The antibody Fv studied here covered a mostly helical surface of a LysR-type helix-turn-helix (HTH) domain-containing protein from Lactobacillus. That surface mixed tyrosines and aliphatic side chains with acidic residues, and ran into a neighbouring loop.

Target sequence: MNDPDIMLNYLETLLKESNFTRAAEHLYISQPYLTQLIKRVEKKLGTTIINRDKVPFTLTESGQIYYQYLEC

Starting heavy and light variable domains: VH: QVQLVQSGAEVKKPGASVKVSCKASGYNFAKHPLSWVRQAPGQGIEWMGWILGYFGMENYAQKVQGRVTMTTDRSTSTAYMDLRSLRSDDTAVYYCARGIHAFDDGRITHETKYVWGQGTTVTVSS VL: DVVMTQSPLSLPVTLGQPASISCRSSQSLVDSGERRKLNWFQQRPGQSPRRLIYKLSNRESGVPDRFSGSGSGTDFTLKISRVEAEDVGFYYCMQEVGMSSTFGGGTKVEIK

In silico complex, binder last:
């Protein structure tokens, strides 16, 4: 079940750790699950939400909008 | 500075429709969820719904589901709330409002603000 | 839908004295984890509402520290440590659950 508050926690943890493996560990989920979840969101939105090109990870413009949607 | 400026007061007959506008400035309008609420005379605040035009998303309160449509126009940074089949108990001040979360080069900050429009009085009377 | 019940409906206060406003939710907000989306709004006479408190206990920028929010489970409280004349008006709790918002019925604060 993808509760908006759960999704917010996942995004925040991922940005803080800037590493999928460490974020998944802190969230007590598998790294493949976290990666698939982010990919499913990006596919549904038709755009990327996380810039992974450098550390620390940042939200794309679309990611910032999605974050604010989840906080709504 | 973020501002939400609403259209002027309206007087309507039962059965008519009203379309209230909310023009945003100071931030990219289409990229923030915008909520609509209303307040009947001497009553509390009632949430009507929200819209996020960037992703084509909206959610309406059950009480007004089927009678309300919320839209956005990115070119004018204006949101609209269209309420149809008006009844006397739709008489209220209508507000647009939104939460704004600050980001620093794509990083989340703890800064947040909640902004309200000035309100639009809609009177429905025979 | 979640119902938010405020008490009292009317709260006459003496300047300089503390005031306390309660809000009760029909469902526990703890299910949202650490992200309790419980807000408090102030509406002065003739004005649009403004947010005072978000996420249970965080003060909005520019809100005096005499305002504080607290609570757990289904019971939440807004406190004004020392009421000032400018605090007259209506106060509303509001919670955000499942992409929906629900306001309490409001509490009128007025000076005796």
């Amino acid at each position: 079940m993808n509760d908006p508050d759960i999704m917010l926690n996942y995004l925040e943890t991922l940005l803080k750790e800037s590493n999928f493996t460490r974020a998944a560990e802190h969230l007590y989920i598998s790294q493949p699950y976290l990666t698939q979840l982010i990919k499913r969101v990006e596919k549904k939105l038709g755009t990327t939400i996380i810039n992974r090109d450098k550390v620390p990870f940042t939200l794309t413009e679309s990611g910032q909008i999605y974050y604010q949607y989840l906080e709504c | 500075q973020v501002q939400l400026v609403q259209s002027g007061a309206e007087v309507k007959k039962p059965g008519a429709s009203v379309k209230v506008s909310c023009k945003a400035s100071g931030y990219n309008f289409a990229k923030h969820p915008l909520s609509w609420v209303r307040q009947a005379p001497g009553q509390g605040i009632e949430w009507m719904g929200w819209i996020l035009g960037y992703f084509g998303m909206e959610n309406y309160a059950q009480k007004v589901q089927g009678r309300v449509t919320m839209t956005t126009d990115r070119s004018t940074s204006t949101a609209y709330m269209d309420l149809r089949s008006l009844r006397s108990d739709d008489t209220a001040v209508y507000y647009c409002a939104r939460g704004i979360h600050a980001f620093d080069d794509g990083r989340i900050t703890h800064e947040t603000k909640y902004v309200w429009g000035q309100g639009t009085t809609v009177t429905v009377s025979s | 839908d979640v119902v938010m019940t405020q008490s009292p409906l009317s709260l006459p206060v003496t300047l300089g004295q503390p005031a306390s406003i309660s809000c009760r939710s029909s469902q526990s907000l703890v299910d949202s984890g650490e992200r309790r989306k419980l807000n408090w709004f102030q509406q002065r006479p003739g004005q649009s509402p403004r947010r005072l408190i978000y996420k249970l206990s965080n003060r909005e920028s520019g809100v005096p520290d005499r305002f504080s929010g607290s609570g757990s489970g289904t019971d939440f409280t807004l406190k004004i440590s020392r009421v000032e004349a400018e605090d007259v008006g209506f106060y509303y709790c509001m919670q955000e659950v499942g992409m929906s918002s629900t306001f309490g019925g409001g509490t009128k604060v007025e000076i005796k």

The heavy chain lay across the target's helix from Glu61 to Glu71, with CDR-H3 reaching the loop at Pro56 to Leu59. The light chain met the end of that helix and the N-terminal stretch around target Asp5. Numbering runs sequentially along each chain and follows no antibody scheme. All structures and effects on binding described here were computed, and none was measured in a laboratory.

## Light 33 and 99

With light p.Gly33Val and p.Met99Phe in place, the binder was predicted to bind the target better than the starting design. In CDR-L1, Gly33 had made no lasting contact, whereas valine rested against target Asp5. In CDR-L3, phenylalanine kept methionine's contacts with target Pro4 and Tyr69 and added Leu70. An aromatic ring plausibly suited this nonpolar patch, though either substitution could have supplied the gain. Both were carried forward.

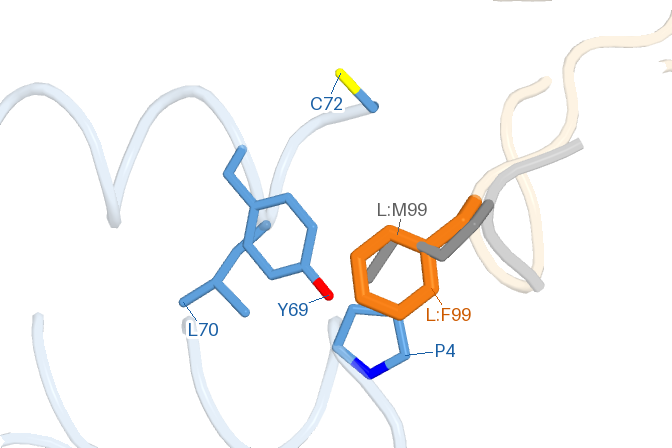
Light p.Met99Phe is shown beside target Pro4, Tyr69 and Leu70, with the old side chain gray, the new one orange and target residues blue. Dashes in these pictures mark polar contacts in a single prediction; a bond that most other predictions lack is treated as absent in the text.

## Light 37

All told, the light p.Lys37Arg variant was expected to bind more strongly than the best design so far. This CDR-L1 lysine had formed a salt bridge with target Asp5 and a hydrogen bond to the backbone of target Leu70. Arginine preserved both and also bonded to the backbone of target Glu71 and Cys72. Its broad guanidinium group can donate hydrogen bonds in several directions, which probably suited the carbonyls exposed at the helix end. The substitution was kept.

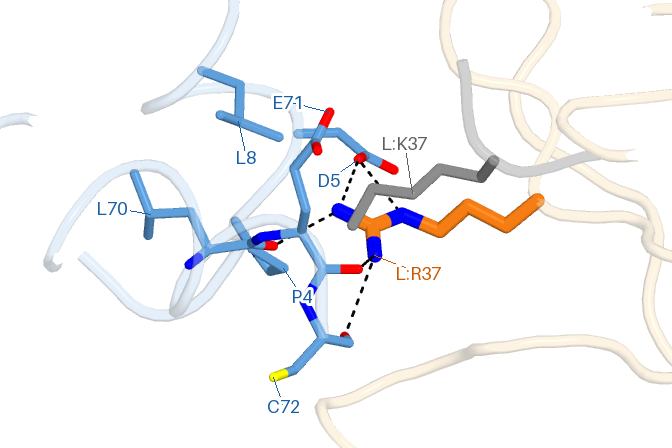
Light p.Lys37Arg is shown with target Asp5, Leu70, Glu71 and Cys72.

## Heavy 33, 57, 106 and 108

For the variant combining heavy p.Pro33Gly, p.Met57Leu, p.Gly106Asn and p.Ile108Val, predicted affinity decreased sharply. Pro33 had lain against target Gln68 and Cys72, and Met57 against target Tyr69. In CDR-H3, Gly106 had shared a backbone hydrogen bond with target Leu59, while Ile108 touched target Glu12, Leu15, Leu59 and Tyr67. The variant could not be placed reliably on the target, so its new contacts and the cause of the loss remained unknown. It was discarded.

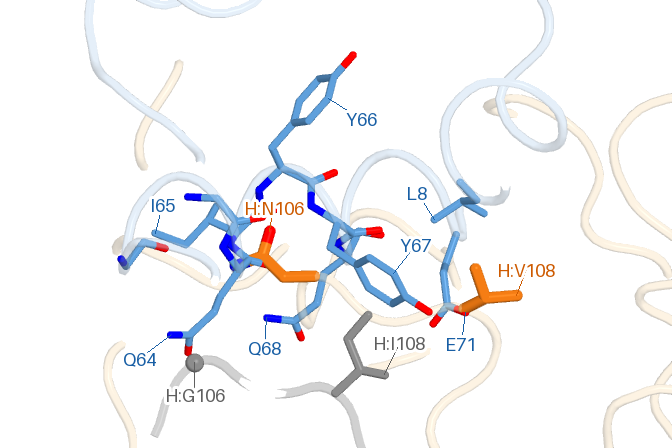
Heavy p.Ile108Val and p.Gly106Asn are laid onto the earlier design's pose, near target Gln64, Tyr67 and Gln68.

## Light 96

The light p.Glu96His variant was modelled as an improvement in affinity over the best design so far. The CDR-L3 glutamate had only grazed target Glu71 and Cys72. Histidine formed hydrogen bonds to the backbone of both, although light Arg37 lost its bond to Glu71. Replacing an acid with a hydrogen-bond donor probably helped in this electronegative corner. The histidine was retained.

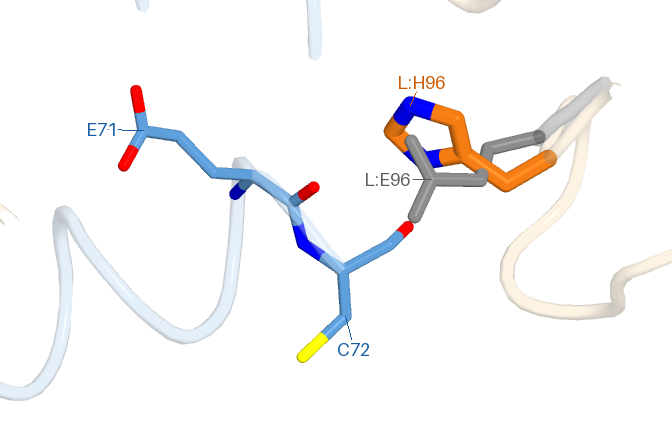
Light p.Glu96His is shown next to target Glu71 and Cys72.

## Heavy 55

For heavy p.Phe55Asp, the predicted result was a large loss of binding relative to the best design so far. The CDR-H2 phenylalanine had nestled among target Leu45, Ser62, Ile65 and Tyr66, and no dependable arrangement of the complex emerged with aspartate. The likely reason was that a short, charged side chain gave up this nonpolar packing and would be costly to strip of water. Phenylalanine stayed.

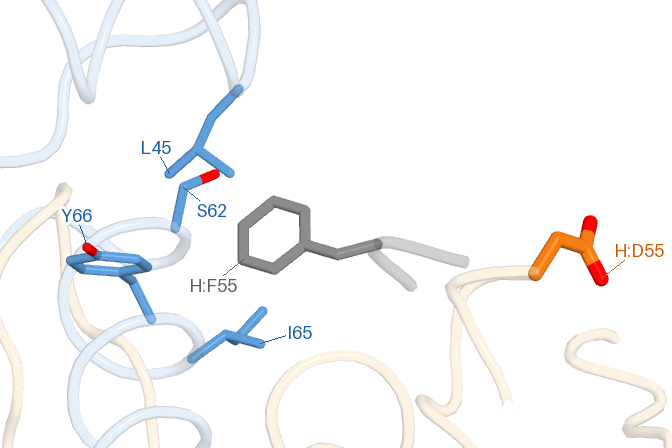
Heavy p.Phe55Asp is laid onto the earlier design's pose among target Leu45, Ser62, Ile65 and Tyr66.

## Heavy 99 and light 31

With heavy p.Gly99Asn and light p.Asp31Ser, the binder was predicted to bind better. Light Asp31 in CDR-L1 had sat close to the like charges of target Asp3 and Asp5, whereas neutral serine merely brushed Asp5. Heavy position 99 in CDR-H3 remained marginal, skimming target Gln68 as glycine and also Glu71 as asparagine. Nearby, heavy His101 gained packing against target Gln68, and light His96 lost its bond to target Cys72. Relief of repulsion was a plausible explanation, but neither substitution was tested alone. Both were adopted.

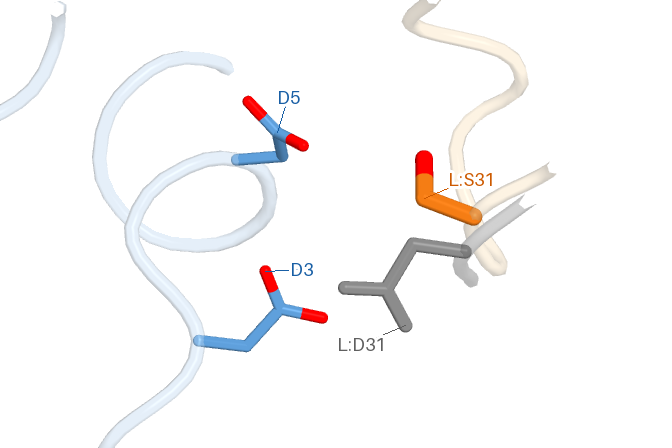
Light p.Asp31Ser is shown near target Asp3 and Asp5.

## Heavy 55, 99, 103 and 108

Taken together, heavy p.Phe55Leu, p.Asn99Asp, p.Phe103Ala and p.Ile108Ser were expected to make binding much weaker. Leu55 reached the same target residues as phenylalanine, and Asp99 touched target Cys72. However, Phe103 had covered target Leu59, Gln64, Tyr67 and Gln68, and neither Ala103 nor Ser108 held any steady contact. The binder shifted, and heavy His32 and Pro33 lost their contacts with target Gln68. Shrinking the nonpolar face of CDR-H3 may have loosened its grip, though the individual effects could not be separated. None was kept.

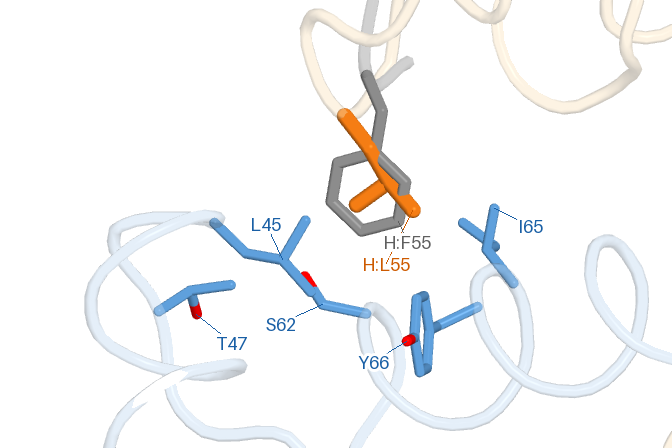
Heavy p.Phe55Leu is shown with target Leu45, Ser62, Ile65 and Tyr66.

## Heavy 33 with light 37, 96 and 99

When heavy p.Pro33Ala was joined by light p.Arg37Thr, p.His96Asp and p.Phe99Leu, computed affinity fell steeply. All the original residues had touched the end of the target helix, around Leu70 to Cys72, and the variant had no trustworthy placement. Threonine could not reproduce arginine's salt bridge with target Asp5, and aspartate put an acid back near target Glu71. Either might have contributed, as might the smaller nonpolar side chains. The variant was dropped.

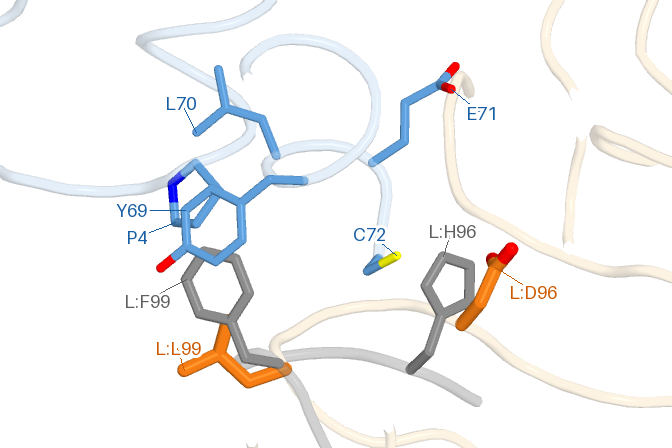
Light p.Phe99Leu and p.His96Asp are shown with target Pro4, Tyr69, Leu70, Glu71 and Cys72.

## Light 56

Light p.Leu56Ile brought no real departure in predicted affinity from the best design so far. Neither side chain at this CDR-L2 position made steady contact with the target, so exchanging similar residues presumably had little to act on. Leucine remained.

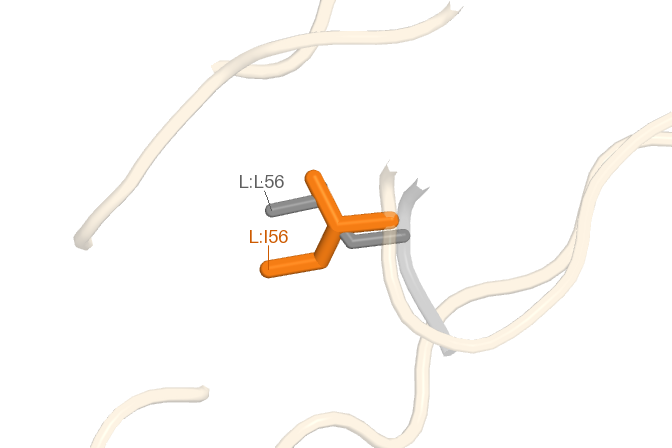
Light p.Leu56Ile is shown with no target residue close enough to draw.

## Light 35

For light p.Arg35Asn, modelled binding was roughly at parity with the best design so far. The CDR-L1 arginine had leaned on target Asp5 and Leu8 and formed a salt bridge with target Glu12. Asparagine lost all of this, while light Ser32 gained a backbone hydrogen bond to target Asp3. That bond may have compensated, or the salt bridge may have been worth little, as is common where water competes for the charges. Arginine was left in place.

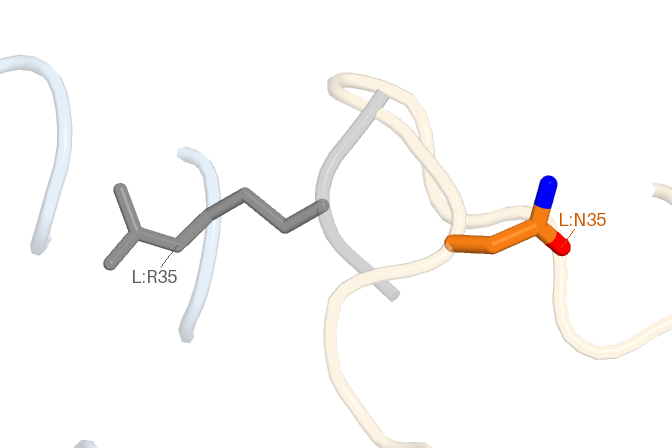
Light p.Arg35Asn is shown with the old binder laid onto the new pose and no target residue near enough to draw.

## Heavy 54, 99 and 108 with light 99

With heavy p.Tyr54Asn, p.Asn99Glu and p.Ile108Leu plus light p.Phe99Leu, the binder was predicted to bind far worse. Heavy Asn54 still touched target Ile65 but lacked tyrosine's hydrogen bond to target Ser62. Heavy Glu99 brought a negative charge close to target Glu71. Heavy Leu108 lost target Leu15 and Leu59, and light Leu99 retained only target Tyr69. Thinner packing and added repulsion probably acted together, and the set was rejected.

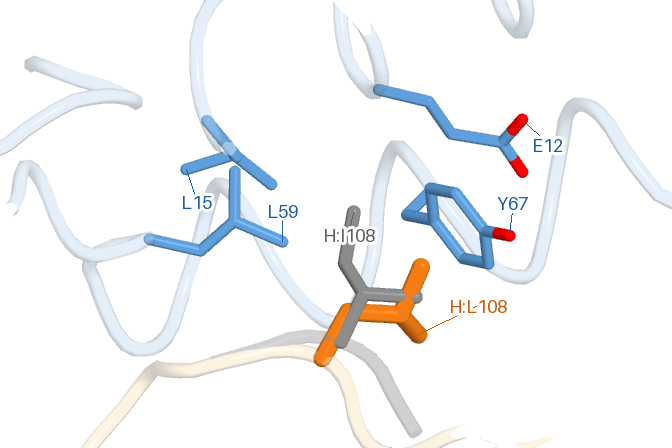
Heavy p.Ile108Leu is shown with target Glu12, Leu15, Leu59 and Tyr67.

## Heavy 106 and 108 with light 35 and 99

Overall, the variant carrying heavy p.Gly106His and p.Ile108Gly with light p.Arg35Tyr and p.Phe99Gly was expected to bind much more weakly. Heavy His106 kept the backbone bond to target Leu59 and added contacts, including packing on target Thr58 and a hydrogen bond to target Gln64. But heavy Gly108 and light Tyr35 had no lasting contacts, and light Gly99 only skimmed target Cys72. Emptying those nonpolar sites may have outweighed any benefit from the histidine. Nothing was carried forward.

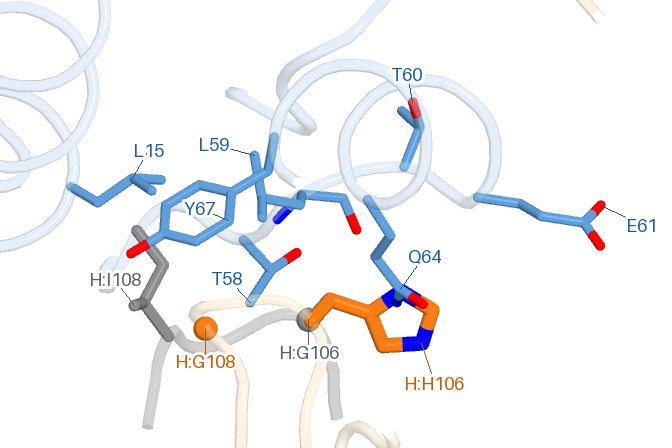
Heavy p.Gly106His and p.Ile108Gly are shown with target Leu15, Thr58, Leu59, Gln64 and Tyr67.

## Heavy 32, 54 and 108 with light 32

Combining heavy p.His32Tyr, p.Tyr54Gln and p.Ile108Leu with light p.Ser32Asp greatly decreased predicted affinity. In CDR-H1, Tyr32 packed against target Ile65 and Gln68 but lost histidine's hydrogen bond to Gln68. Heavy Gln54 gave up target Ser62, and heavy Leu108 touched only target Tyr67. Light Asp32 made no steady contact where serine had grazed target Asp3 and Ile6. Lost hydrogen bonds and reduced packing were both plausible causes. The variant was set aside.

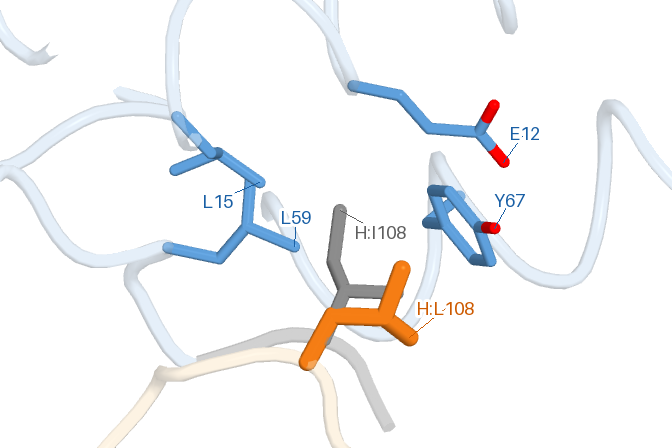
Heavy p.Ile108Leu is shown beside target Glu12, Leu15, Leu59 and Tyr67.

## Heavy 33, 101, 105 and 108

Heavy p.Pro33Leu, p.His101Arg, p.Asp105Asn and p.Ile108Pro together gave a predicted improvement in affinity over the best design so far. In CDR-H3, Arg101 replaced histidine's hydrogen bond to target Glu71 with a salt bridge, kept the packing on target Tyr67 and Gln68, and added a backbone hydrogen bond to Gln68. Leu33 retained only target Cys72, and Asn105, like aspartate, hardly touched target Thr58. Pro108 kept target Leu15 and Tyr67 but lost Glu12 and Leu59.

Elsewhere, heavy Arg98 gained a hydrogen bond to target Gln68, while light His96 lost its bond to target Glu71. Better charge pairing and a loop stiffened by proline were possible explanations, but no substitution could be credited alone. All were carried forward.

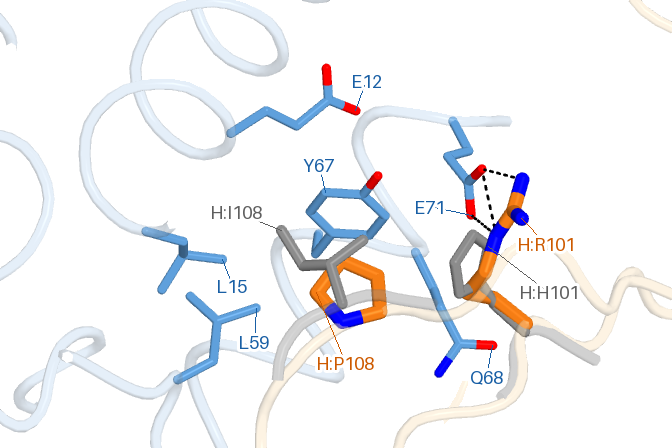
Heavy p.His101Arg and p.Ile108Pro are shown with target Leu15, Tyr67, Gln68 and Glu71.

## Light 31

The modelled result for light p.Ser31His was about level with the best design so far. Serine had by now come to rest on target Asp5, whereas histidine made no steady contact. Light Val33 also lost target Asp5 and Ile6, and light Arg35 lost its salt bridge. The contacts did not explain the unchanged outcome, although it suggested a tolerant edge of the interface. Serine stayed.

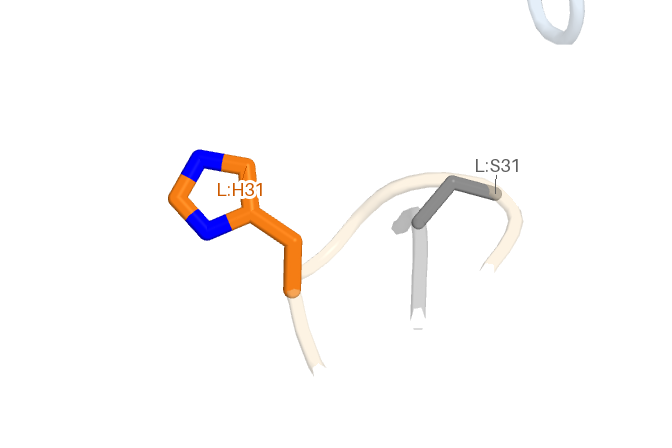
Light p.Ser31His is shown with the old binder laid onto the new pose and no target residue within drawing range.

## Heavy 106

With heavy p.Gly106Ala, the binder was predicted to bind about the same. Alanine preserved the backbone hydrogen bond to target Leu59 and added packing on target Thr58, while heavy Phe103 lost touch with Leu59. These small changes may have cancelled, and a backbone bond needs no particular side chain. Glycine was retained.

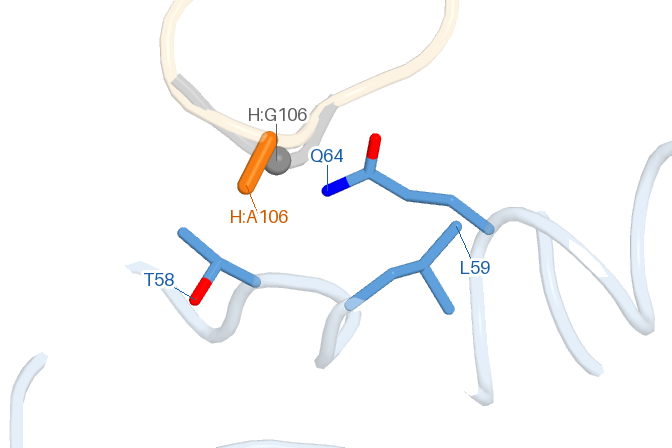
Heavy p.Gly106Ala is shown with target Thr58, Leu59 and Gln64.

## The resulting design

The best design overall carried heavy p.Pro33Leu, p.Gly99Asn, p.His101Arg, p.Asp105Asn and p.Ile108Pro, with light p.Asp31Ser, p.Gly33Val, p.Lys37Arg, p.Glu96His and p.Met99Phe. It was predicted to bind far better than the starting design, and its interface was modelled with confidence.

Final sequences: VH: QVQLVQSGAEVKKPGASVKVSCKASGYNFAKHLLSWVRQAPGQGIEWMGWILGYFGMENYAQKVQGRVTMTTDRSTSTAYMDLRSLRSDDTAVYYCARNIRAFDNGRPTHETKYVWGQGTTVTVSS VL: DVVMTQSPLSLPVTLGQPASISCRSSQSLVSSVERRRLNWFQQRPGQSPRRLIYKLSNRESGVPDRFSGSGSGTDFTLKISRVEAEDVGFYYCMQHVGFSSTFGGGTKVEIK

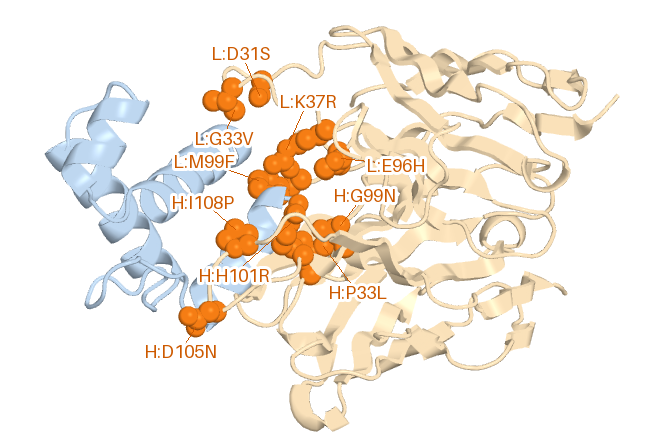
The whole final complex is shown with the target pale blue, the binder pale orange and side chains that differ from the start as orange spheres.

## What the predictions favored against this target

The predictions favored large nonpolar side chains along the target's C-terminal helix: heavy Phe55 over Leu45, Ile65 and Tyr66, heavy Phe103 over Leu59, Tyr67 and Gln68, and light Phe99 over Pro4, Tyr69 and Leu70. Heavy Trp50, Leu52 and Met57 also covered target Tyr69. At heavy 108, isoleucine and proline both reached target Leu15 and Tyr67, while the other residues tried appeared only in combinations predicted to bind far worse.

Around this core, the predictions favored cations and hydrogen-bond donors, chiefly light Arg37 at target Asp5 and the helix end, and heavy Arg101 at target Glu71. The best design also kept the hydrogen bonds from heavy His32 to target Gln68, heavy Tyr54 to target Ser62, and the heavy 106 backbone to target Leu59. Light 31, 35 and 56 and heavy 106 each tolerated an individual substitution.

The features to avoid were acids facing target Asp3, Asp5 or Glu71, an acid at heavy 55, and combinations that stripped nonpolar bulk from the core. The firmest evidence concerned heavy 55 and light 37 and 96, where single substitutions changed predicted binding. Most other preferences were inferred from groups of substitutions.